# Minibinder variants against a Cytophagales carrier domain

The target is a carrier domain-containing protein from Cytophagales.

Target sequence: MITHKTNSLRQNIAQLIQQQKGIRTSRILTQSFEQLGFDLVDLIDIILAVEHKFEVTIPDEVPLNSVDDFVSFIKGEGAAAPLAVH

Starting binder: MKRRSSFSLSLDIEIGKDFIRIRVRFRTRDGTRIEFEAEFSKKSSKAEALRFLKKIFYPARRYAGEPFFKELFIIFRRILRAYEDFRRRISR

Computed backbone of the complex, before any changes:
């Protein structure tokens, strides 16, 4: 049986960021990446780790200021209806 | 009215059998040319690659405008992705 909770994605991403940067997940879940002190290189490292783990490609124009922005992007990819081609 | 001088940013990636070499060149608005180069092998770590990017980023900040930072972001993503692809290839 597979049980999914809405918060499990958010926590999985926070744990990934903790593994990459050594910051406690409680801070990651409550503060923006700017508040956490991430520079551009730190953000790029995190983006690529998320892309790899979740097998997605995040476009350059997507704003990623917090864990919730990652959650919103991935939920849009994973929960989205079939591709609409135009 | 005089226009501002342009800046430019270029990326060269050379992939060999046992190495990846990355060269980043940019010209500042005052015309100074700045070049960064690094070579990584199977003995290199991801931390070394990240330090290389930070070595470029911090001096580049003083020449920053919004278009420059967007270009740097795109190039840095390309560099780190190429490095990780190289690492996966040589670990097989």
């Amino acid at each position: 049986m597979i049980t999914h909770k809405t918060n499990s994605l958010r926590q999985n991403i926070a744990q990934l960021i903790q593994q990459q940067k050594g910051i406690r997940t409680s801070r990651i879940l409550t503060q923006s990446f700017e508040q956490l002190g991430f520079d551009l290189v730190d953000l790029i490292d995190i983006i690529l780790a998320v892309e790899h783990k979740f097998e997605v490609t995040i476009p350059d124009e997507v704003p990623l200021n917090s864990v919730d922005d990652f959650v919103s992007f991935i939920k849009g990819e994973g929960a989205a209806a079939p591709l609409a081609v135009h | 009215m005089k226009r501002r001088s342009s800046f430019s940013l270029s990326l060269d990636i050379e992939i060999g059998k046992d190495f990846i070499r990355i060269r980043v060149r940019f010209r500042t608005r005052d015309g100074t040319r700045i070049e960064f180069e690094a070579e990584f092998s199977k003995k290199s770590s991801k931390a070394e690659a990240l330090r290389f990017l930070k070595k470029i980023f911090y001096p580049a900040r003083r020449y920053a405008g919004e278009p420059f930072f967007k270009e740097l972001f795109i190039i840095f993503r390309r560099i780190l992705r190429a490095y990780e692809d190289f690492r996966r290839r040589i670990s097989r």

All structures and binding outcomes here are a model's predictions, and none comes from an experiment.

## Around the target's Leu40 and Val41

Q: How does the binder's p.Phe57Val/p.Ile74Arg compare with the starting design, the first reference?

A: It is less likely to bind, by the model. Phe57, in helix 1, lies against target Asp39 and Leu40, and Ile74, in helix 2, against target Asp60. The variant cannot be placed reliably; valine may be too short, or arginine a poor fit.

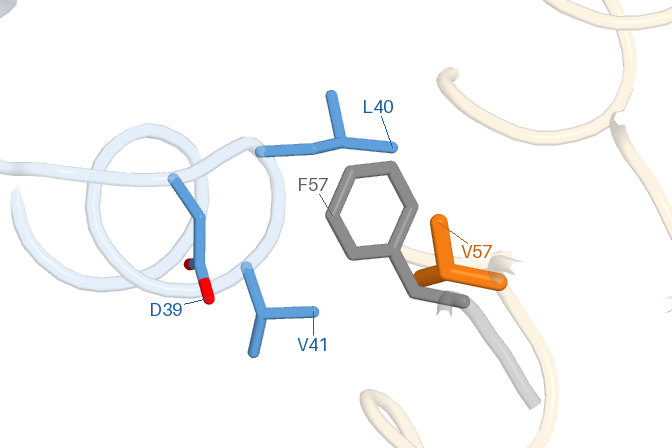
Position 57 with p.Phe57Val near target Asp39, Leu40 and Val41, with the old side chain gray, the new orange and the target blue. Here and below, any dashes link polar atoms that lie close in one sampled model; only those that persist from model to model count as bonds in the text.

Q: What follows from p.Lys54Arg/p.Phe73Glu?

A: Predicted binding becomes far less likely. Lys54, in helix 1, forms salt bridges with target Asp39 and Asp42, which arginine could preserve. Phe73, in helix 2, covers target Leu40, Ile44, Ile47 and Asp60, so glutamate probably puts a negative charge on a greasy patch beside another acid.

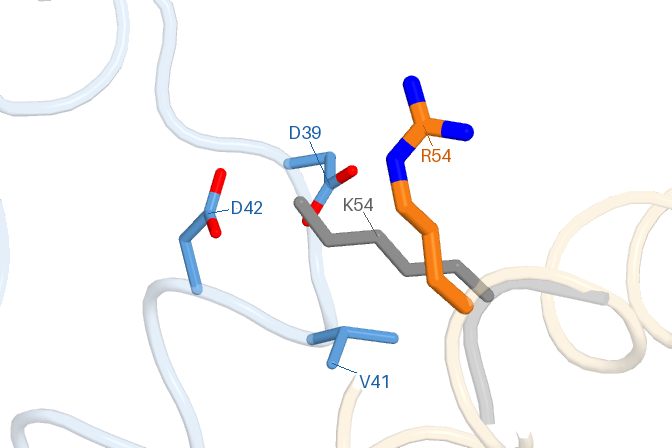
The p.Lys54Arg change beside target Asp39, Val41 and Asp42.

Q: How does p.Leu53Asn/p.Lys54Arg fare?

A: The model rates it far less likely to bind. Leu53, in helix 1, rests on target Val41, and polar asparagine may be a poor substitute, though the arginine is not tested separately.

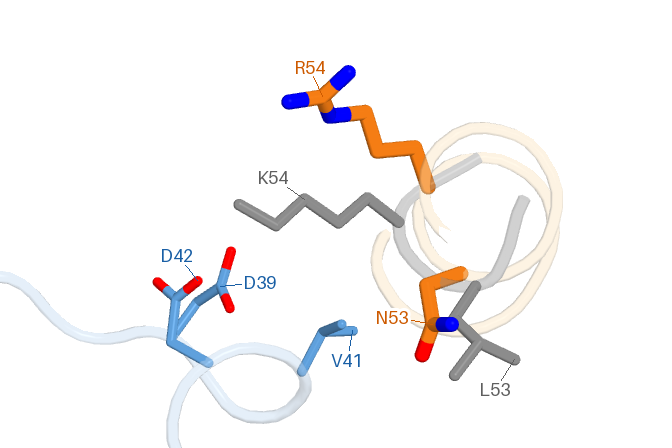
The p.Leu53Asn/p.Lys54Arg changes near target Asp39, Val41 and Asp42.

Q: What about p.Leu53Trp/p.Arg81Tyr?

A: Binding is far less likely, by the model. Tryptophan may crowd target Val41, while tyrosine cannot reproduce the salt bridge from Arg81, in helix 2, to target Glu51.

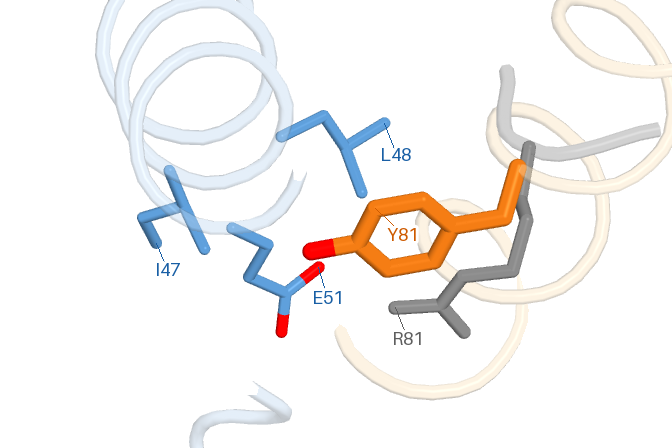
The p.Arg81Tyr change near target Ile47, Leu48 and Glu51.

Q: What happens with p.Leu72Gln/p.Phe73Tyr, both in helix 2?

A: The predicted chance of binding falls sharply. Leu72 only grazes target Leu40, so glutamine might instead disturb the binder's own packing. Tyrosine adds a hydroxyl that the largely nonpolar site of Phe73 may not accommodate.

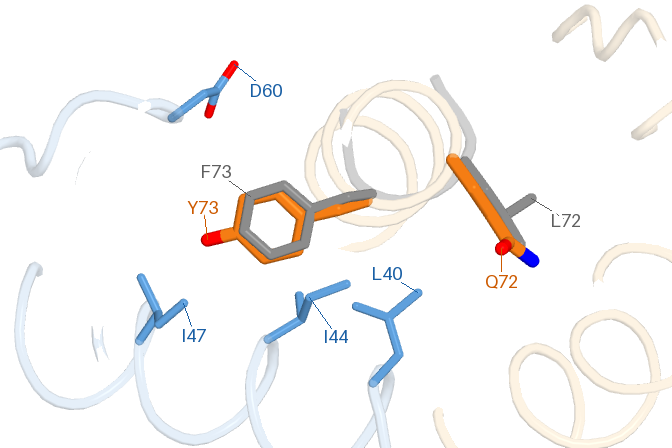
The p.Leu72Gln/p.Phe73Tyr changes near target Leu40, Ile44, Ile47 and Asp60.

## The target's acidic side chains

Q: How does p.Arg27Glu/p.Lys54Arg compare?

A: It is more likely to bind, by the model, and becomes the reference. Position 27, in strand 2, has no lasting target contact before or after. Arg54 keeps lysine's salt bridges to target Asp39 and Asp42 and its contact with Val41, but approaches the like-charged target Lys21. These contacts do not explain the gain, and neither change can claim it alone. Arginine is evidently tolerated, which points to its partners in the earlier losses.

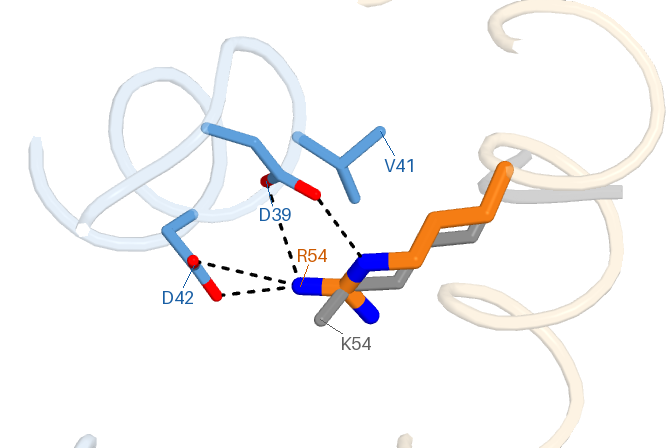
The p.Lys54Arg change with target Asp39, Val41 and Asp42.

Q: What does p.Phe57Trp/p.Arg77Met do?

A: It makes binding far less likely, by the model. Arg77, in helix 2, touches target Ile44, pairs with Glu51 and Asp60, and hydrogen-bonds to the Ile58 backbone. Methionine can supply only the packing, and tryptophan may be too bulky against target Leu40.

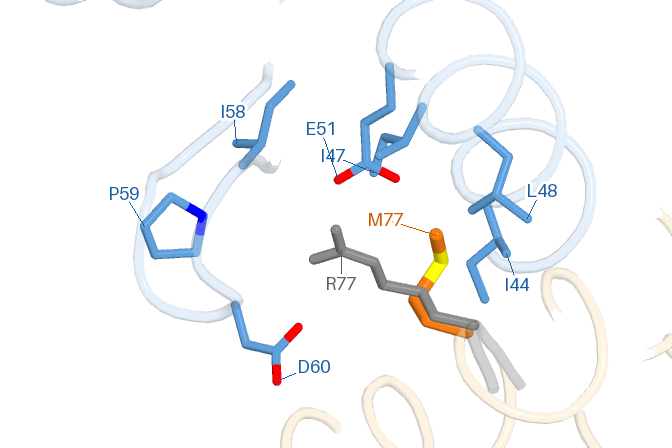
The p.Arg77Met change near target Ile44, Glu51, Ile58 and Asp60.

Q: And p.Phe57Met/p.Arg77Ile?

A: This variant is also predicted to be far less likely to bind. Isoleucine offers the target's acids no charge, and methionine removes the ring against target Leu40. Losing Arg77's polar contacts is a plausible shared cause, but position 57 changes both times.

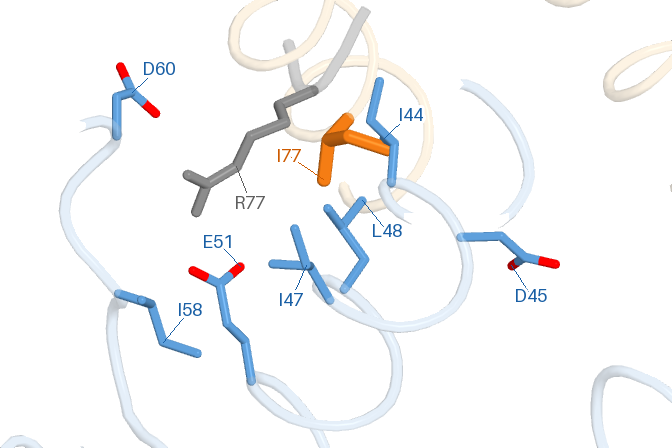
The p.Arg77Ile change near target Ile44, Glu51, Ile58 and Asp60.

Q: Where does p.Arg54His/p.Phe76Thr land?

A: Far below the reference in predicted likelihood of binding. Histidine is short and mostly neutral, a doubtful partner for target Asp39 and Asp42. Phe76, in helix 2, covers target Leu40, Val41 and Ile44, a surface that small, polar threonine probably leaves exposed.

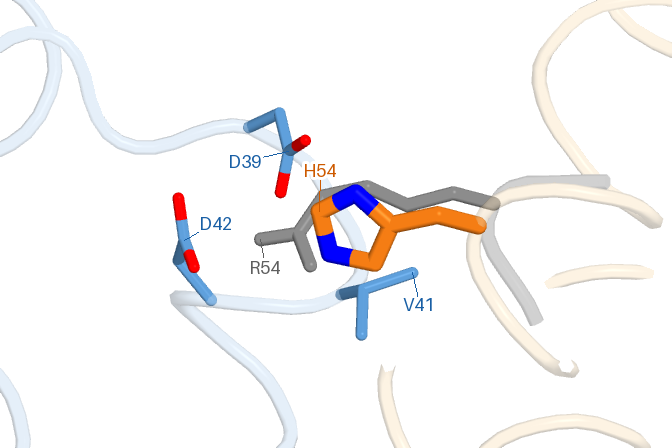
The p.Arg54His change beside target Asp39, Val41 and Asp42.

Q: How does the model judge p.Arg54Leu/p.Arg81Lys?

A: It finds binding far less likely. Leucine cannot form salt bridges with target Asp39 and Asp42. Lysine keeps the charge at 81 but may fall short of target Glu51.

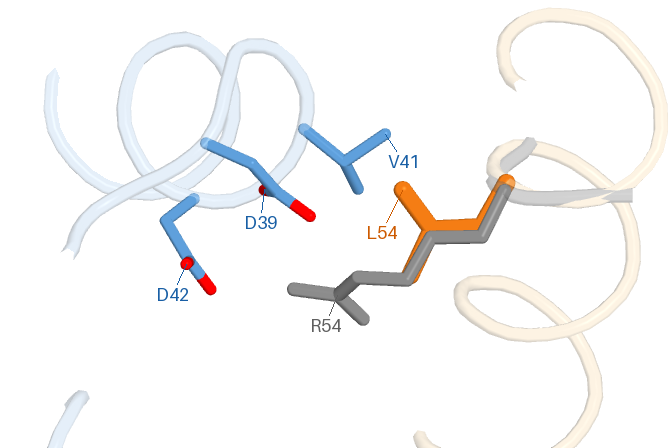
The p.Arg54Leu change beside target Asp39, Val41 and Asp42.

Q: What comes of p.Ile34Phe/p.Arg77Lys?

A: Binding is more likely, by the model, and both changes enter the reference. Position 34, in strand 3, makes no steady contact with the target as either residue. Lys77 retains the links to target Glu51, Asp60 and the Ile58 backbone, and lies against Leu48 in place of Ile44. A positive charge seems to suit this site, though the gain could come from either change.

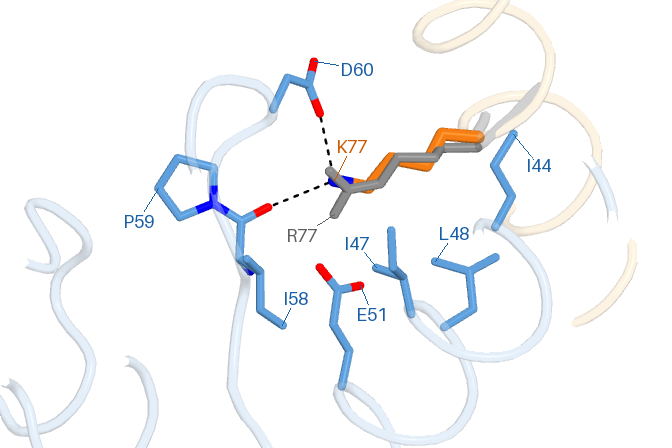
The p.Arg77Lys change near target Ile44, Leu48, Glu51, Ile58 and Asp60.

## Along the target's helix from Ile44 to Glu51

Q: How does p.Lys46His/p.Arg81Lys fare?

A: By the model, it is far less likely to bind. Lys46, in helix 1, forms a salt bridge with target Asp45 that histidine would probably lose. Arg81 now lies along target Leu48 while pairing with Glu51, and lysine may not manage both.

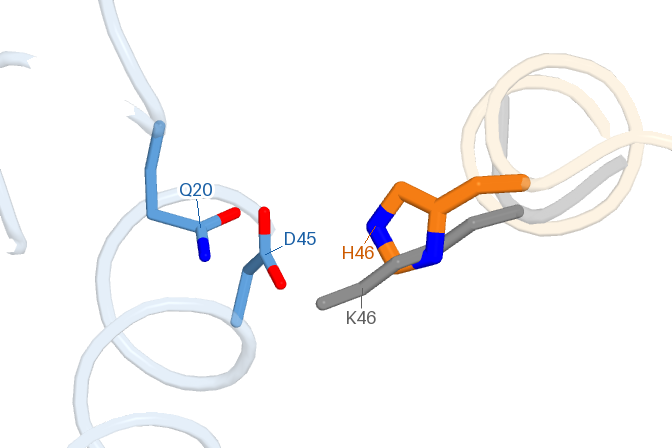
The p.Lys46His change near target Gln20 and Asp45.

Q: What is the effect of p.Ile74Leu/p.Lys77Ile?

A: The modelled chance of binding drops steeply. Ile74 only brushes target Asp60, so leucine looks the milder change. Isoleucine at 77 again removes the charge facing target Glu51 and Asp60, this time with Phe57 intact.

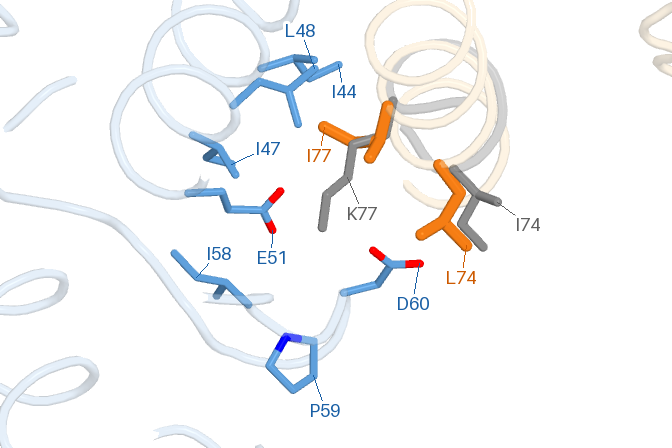
The p.Ile74Leu/p.Lys77Ile changes near target Leu48, Glu51, Ile58 and Asp60.

Q: What about p.Tyr58Lys/p.Leu80Ala?

A: The model considers it far less likely to bind. Tyr58, in helix 1, hydrogen-bonds to target Asp39, and lysine may not match that geometry. Leu80, in helix 2, nestles against target Ile44, Asp45 and Leu48, where alanine would probably leave a gap.

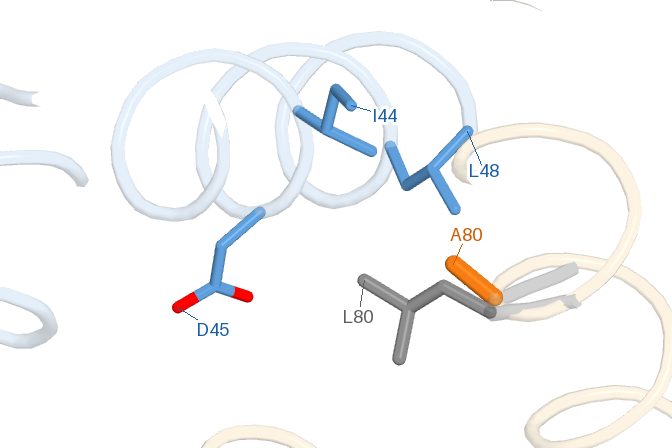
The p.Leu80Ala change near target Ile44, Asp45 and Leu48.

Q: How does p.Pro67Ala/p.Phe76Leu compare?

A: It is more likely to bind, by the model, and takes over as the reference. Neither residue at 67 holds a target contact, though alanine may steady helix 2. Leu76 stays on target Ile44 but gives up Leu40 and Val41; unlike threonine, it remains sizeable and nonpolar. Elsewhere, binder Lys46 gains a hydrogen bond to target Gln20, and binder Arg88 loses one to target His52. Which change helps is unresolved.

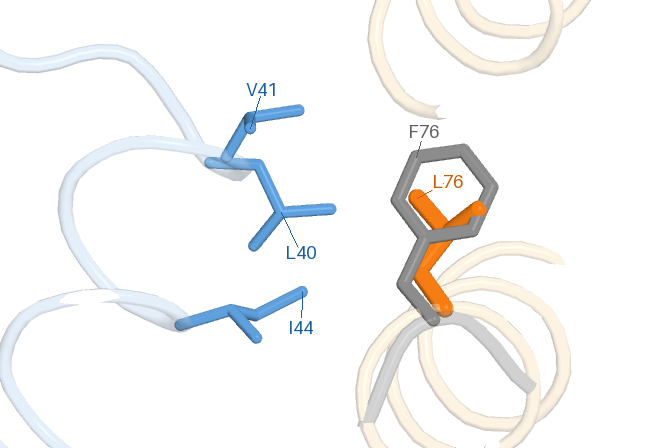
The p.Phe76Leu change near target Leu40, Val41 and Ile44.

Q: What follows from p.Lys70Phe/p.Arg81Lys?

A: Predicted binding is far less likely. Lys70, in helix 2, has no persistent target contact, so suspicion falls on losing arginine's fit against target Leu48 and Glu51. An effect of phenylalanine on the fold remains possible.

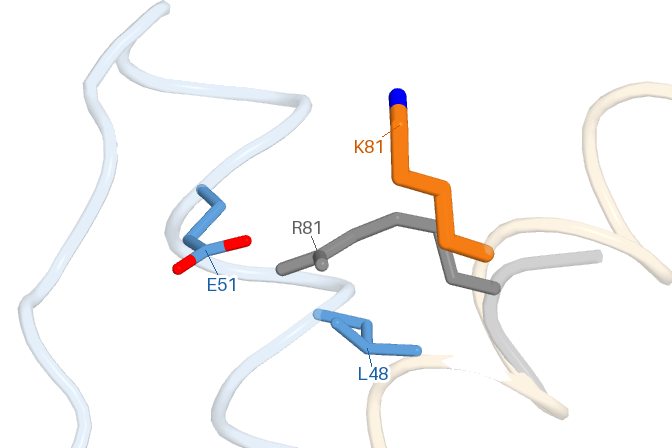
The p.Arg81Lys change beside target Leu48 and Glu51.

Q: What happens with p.Leu53Tyr/p.Phe73Arg?

A: The variant is far less likely to bind, by the model. Tyrosine may be too large against target Val41. Arginine could pair with target Asp60, but would bring charge onto Leu40, Ile44 and Ile47.

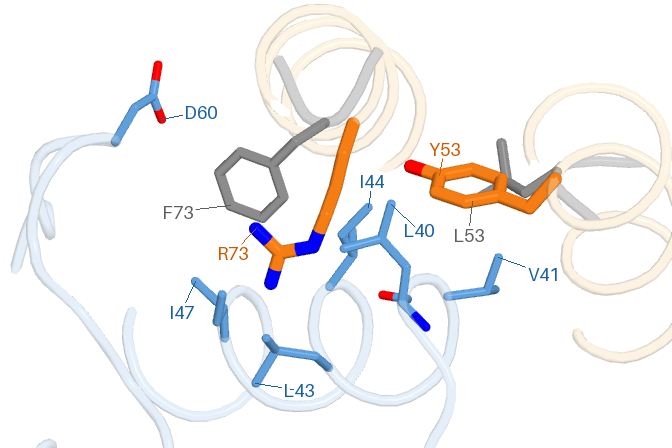
The p.Leu53Tyr/p.Phe73Arg changes near target Leu40, Val41, Ile44, Ile47 and Asp60.

Q: How does p.Lys46His/p.Arg81Lys fare on the current reference?

A: Once more, the model makes binding far less likely. Lys46 now reaches target Gln20 as well as Asp45, and histidine may miss both. Every variant carrying Lys81 does poorly, although that change never appears alone.

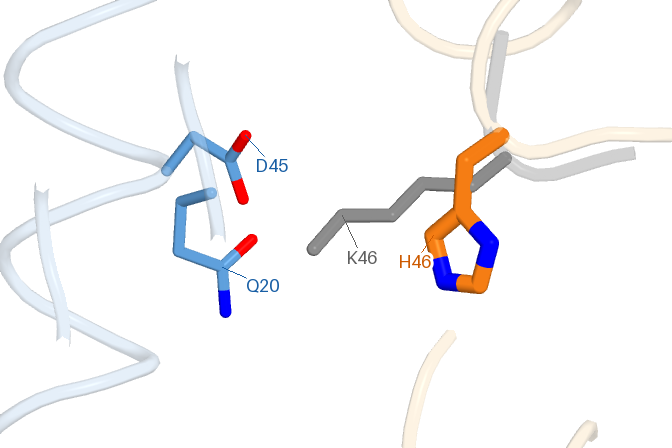
The p.Lys46His change beside target Gln20 and Asp45.

## The whole interface

The best design carries p.Arg27Glu/p.Ile34Phe/p.Lys54Arg/p.Pro67Ala/p.Phe76Leu/p.Arg77Lys and is far more likely to bind than the start, by the model, with a confidently predicted interface.

Final binder: MKRRSSFSLSLDIEIGKDFIRIRVRFETRDGTRFEFEAEFSKKSSKAEALRFLRKIFYPARRYAGEAFFKELFIILKRILRAYEDFRRRISR

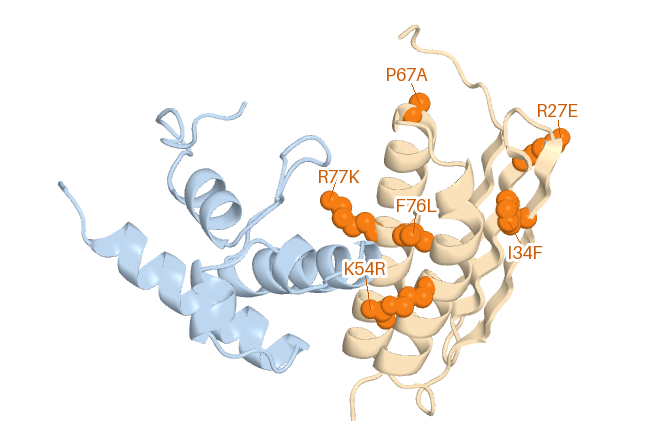
The final complex, with the target pale blue, the binder pale orange and side chains that differ from the start as orange spheres.

The predictions favor a nonpolar center over the target's Leu40, Val41, Ile44, Ile47 and Leu48. The binder supplies it with leucines at 50, 53, 76 and 80 and phenylalanines at 57, 69 and 73.

Around that center, they favor long, positive side chains facing the target's acids: Lys46 for Asp45, Arg54 for Asp39 and Asp42, Lys77 for Asp60 and the Ile58 backbone, and Arg81 for Glu51. Binder Tyr58 adds a hydrogen bond to target Asp39.

Because changes always come in pairs, individual effects remain inferences. Still, the predictions argue against charged or polar groups at 53, 73 and 76, larger rings at 53, alanine at 80, neutral residues at 46, 54 and 77, and even lysine at 81. The favored variants each combine a conservative swap at the interface with a change outside it.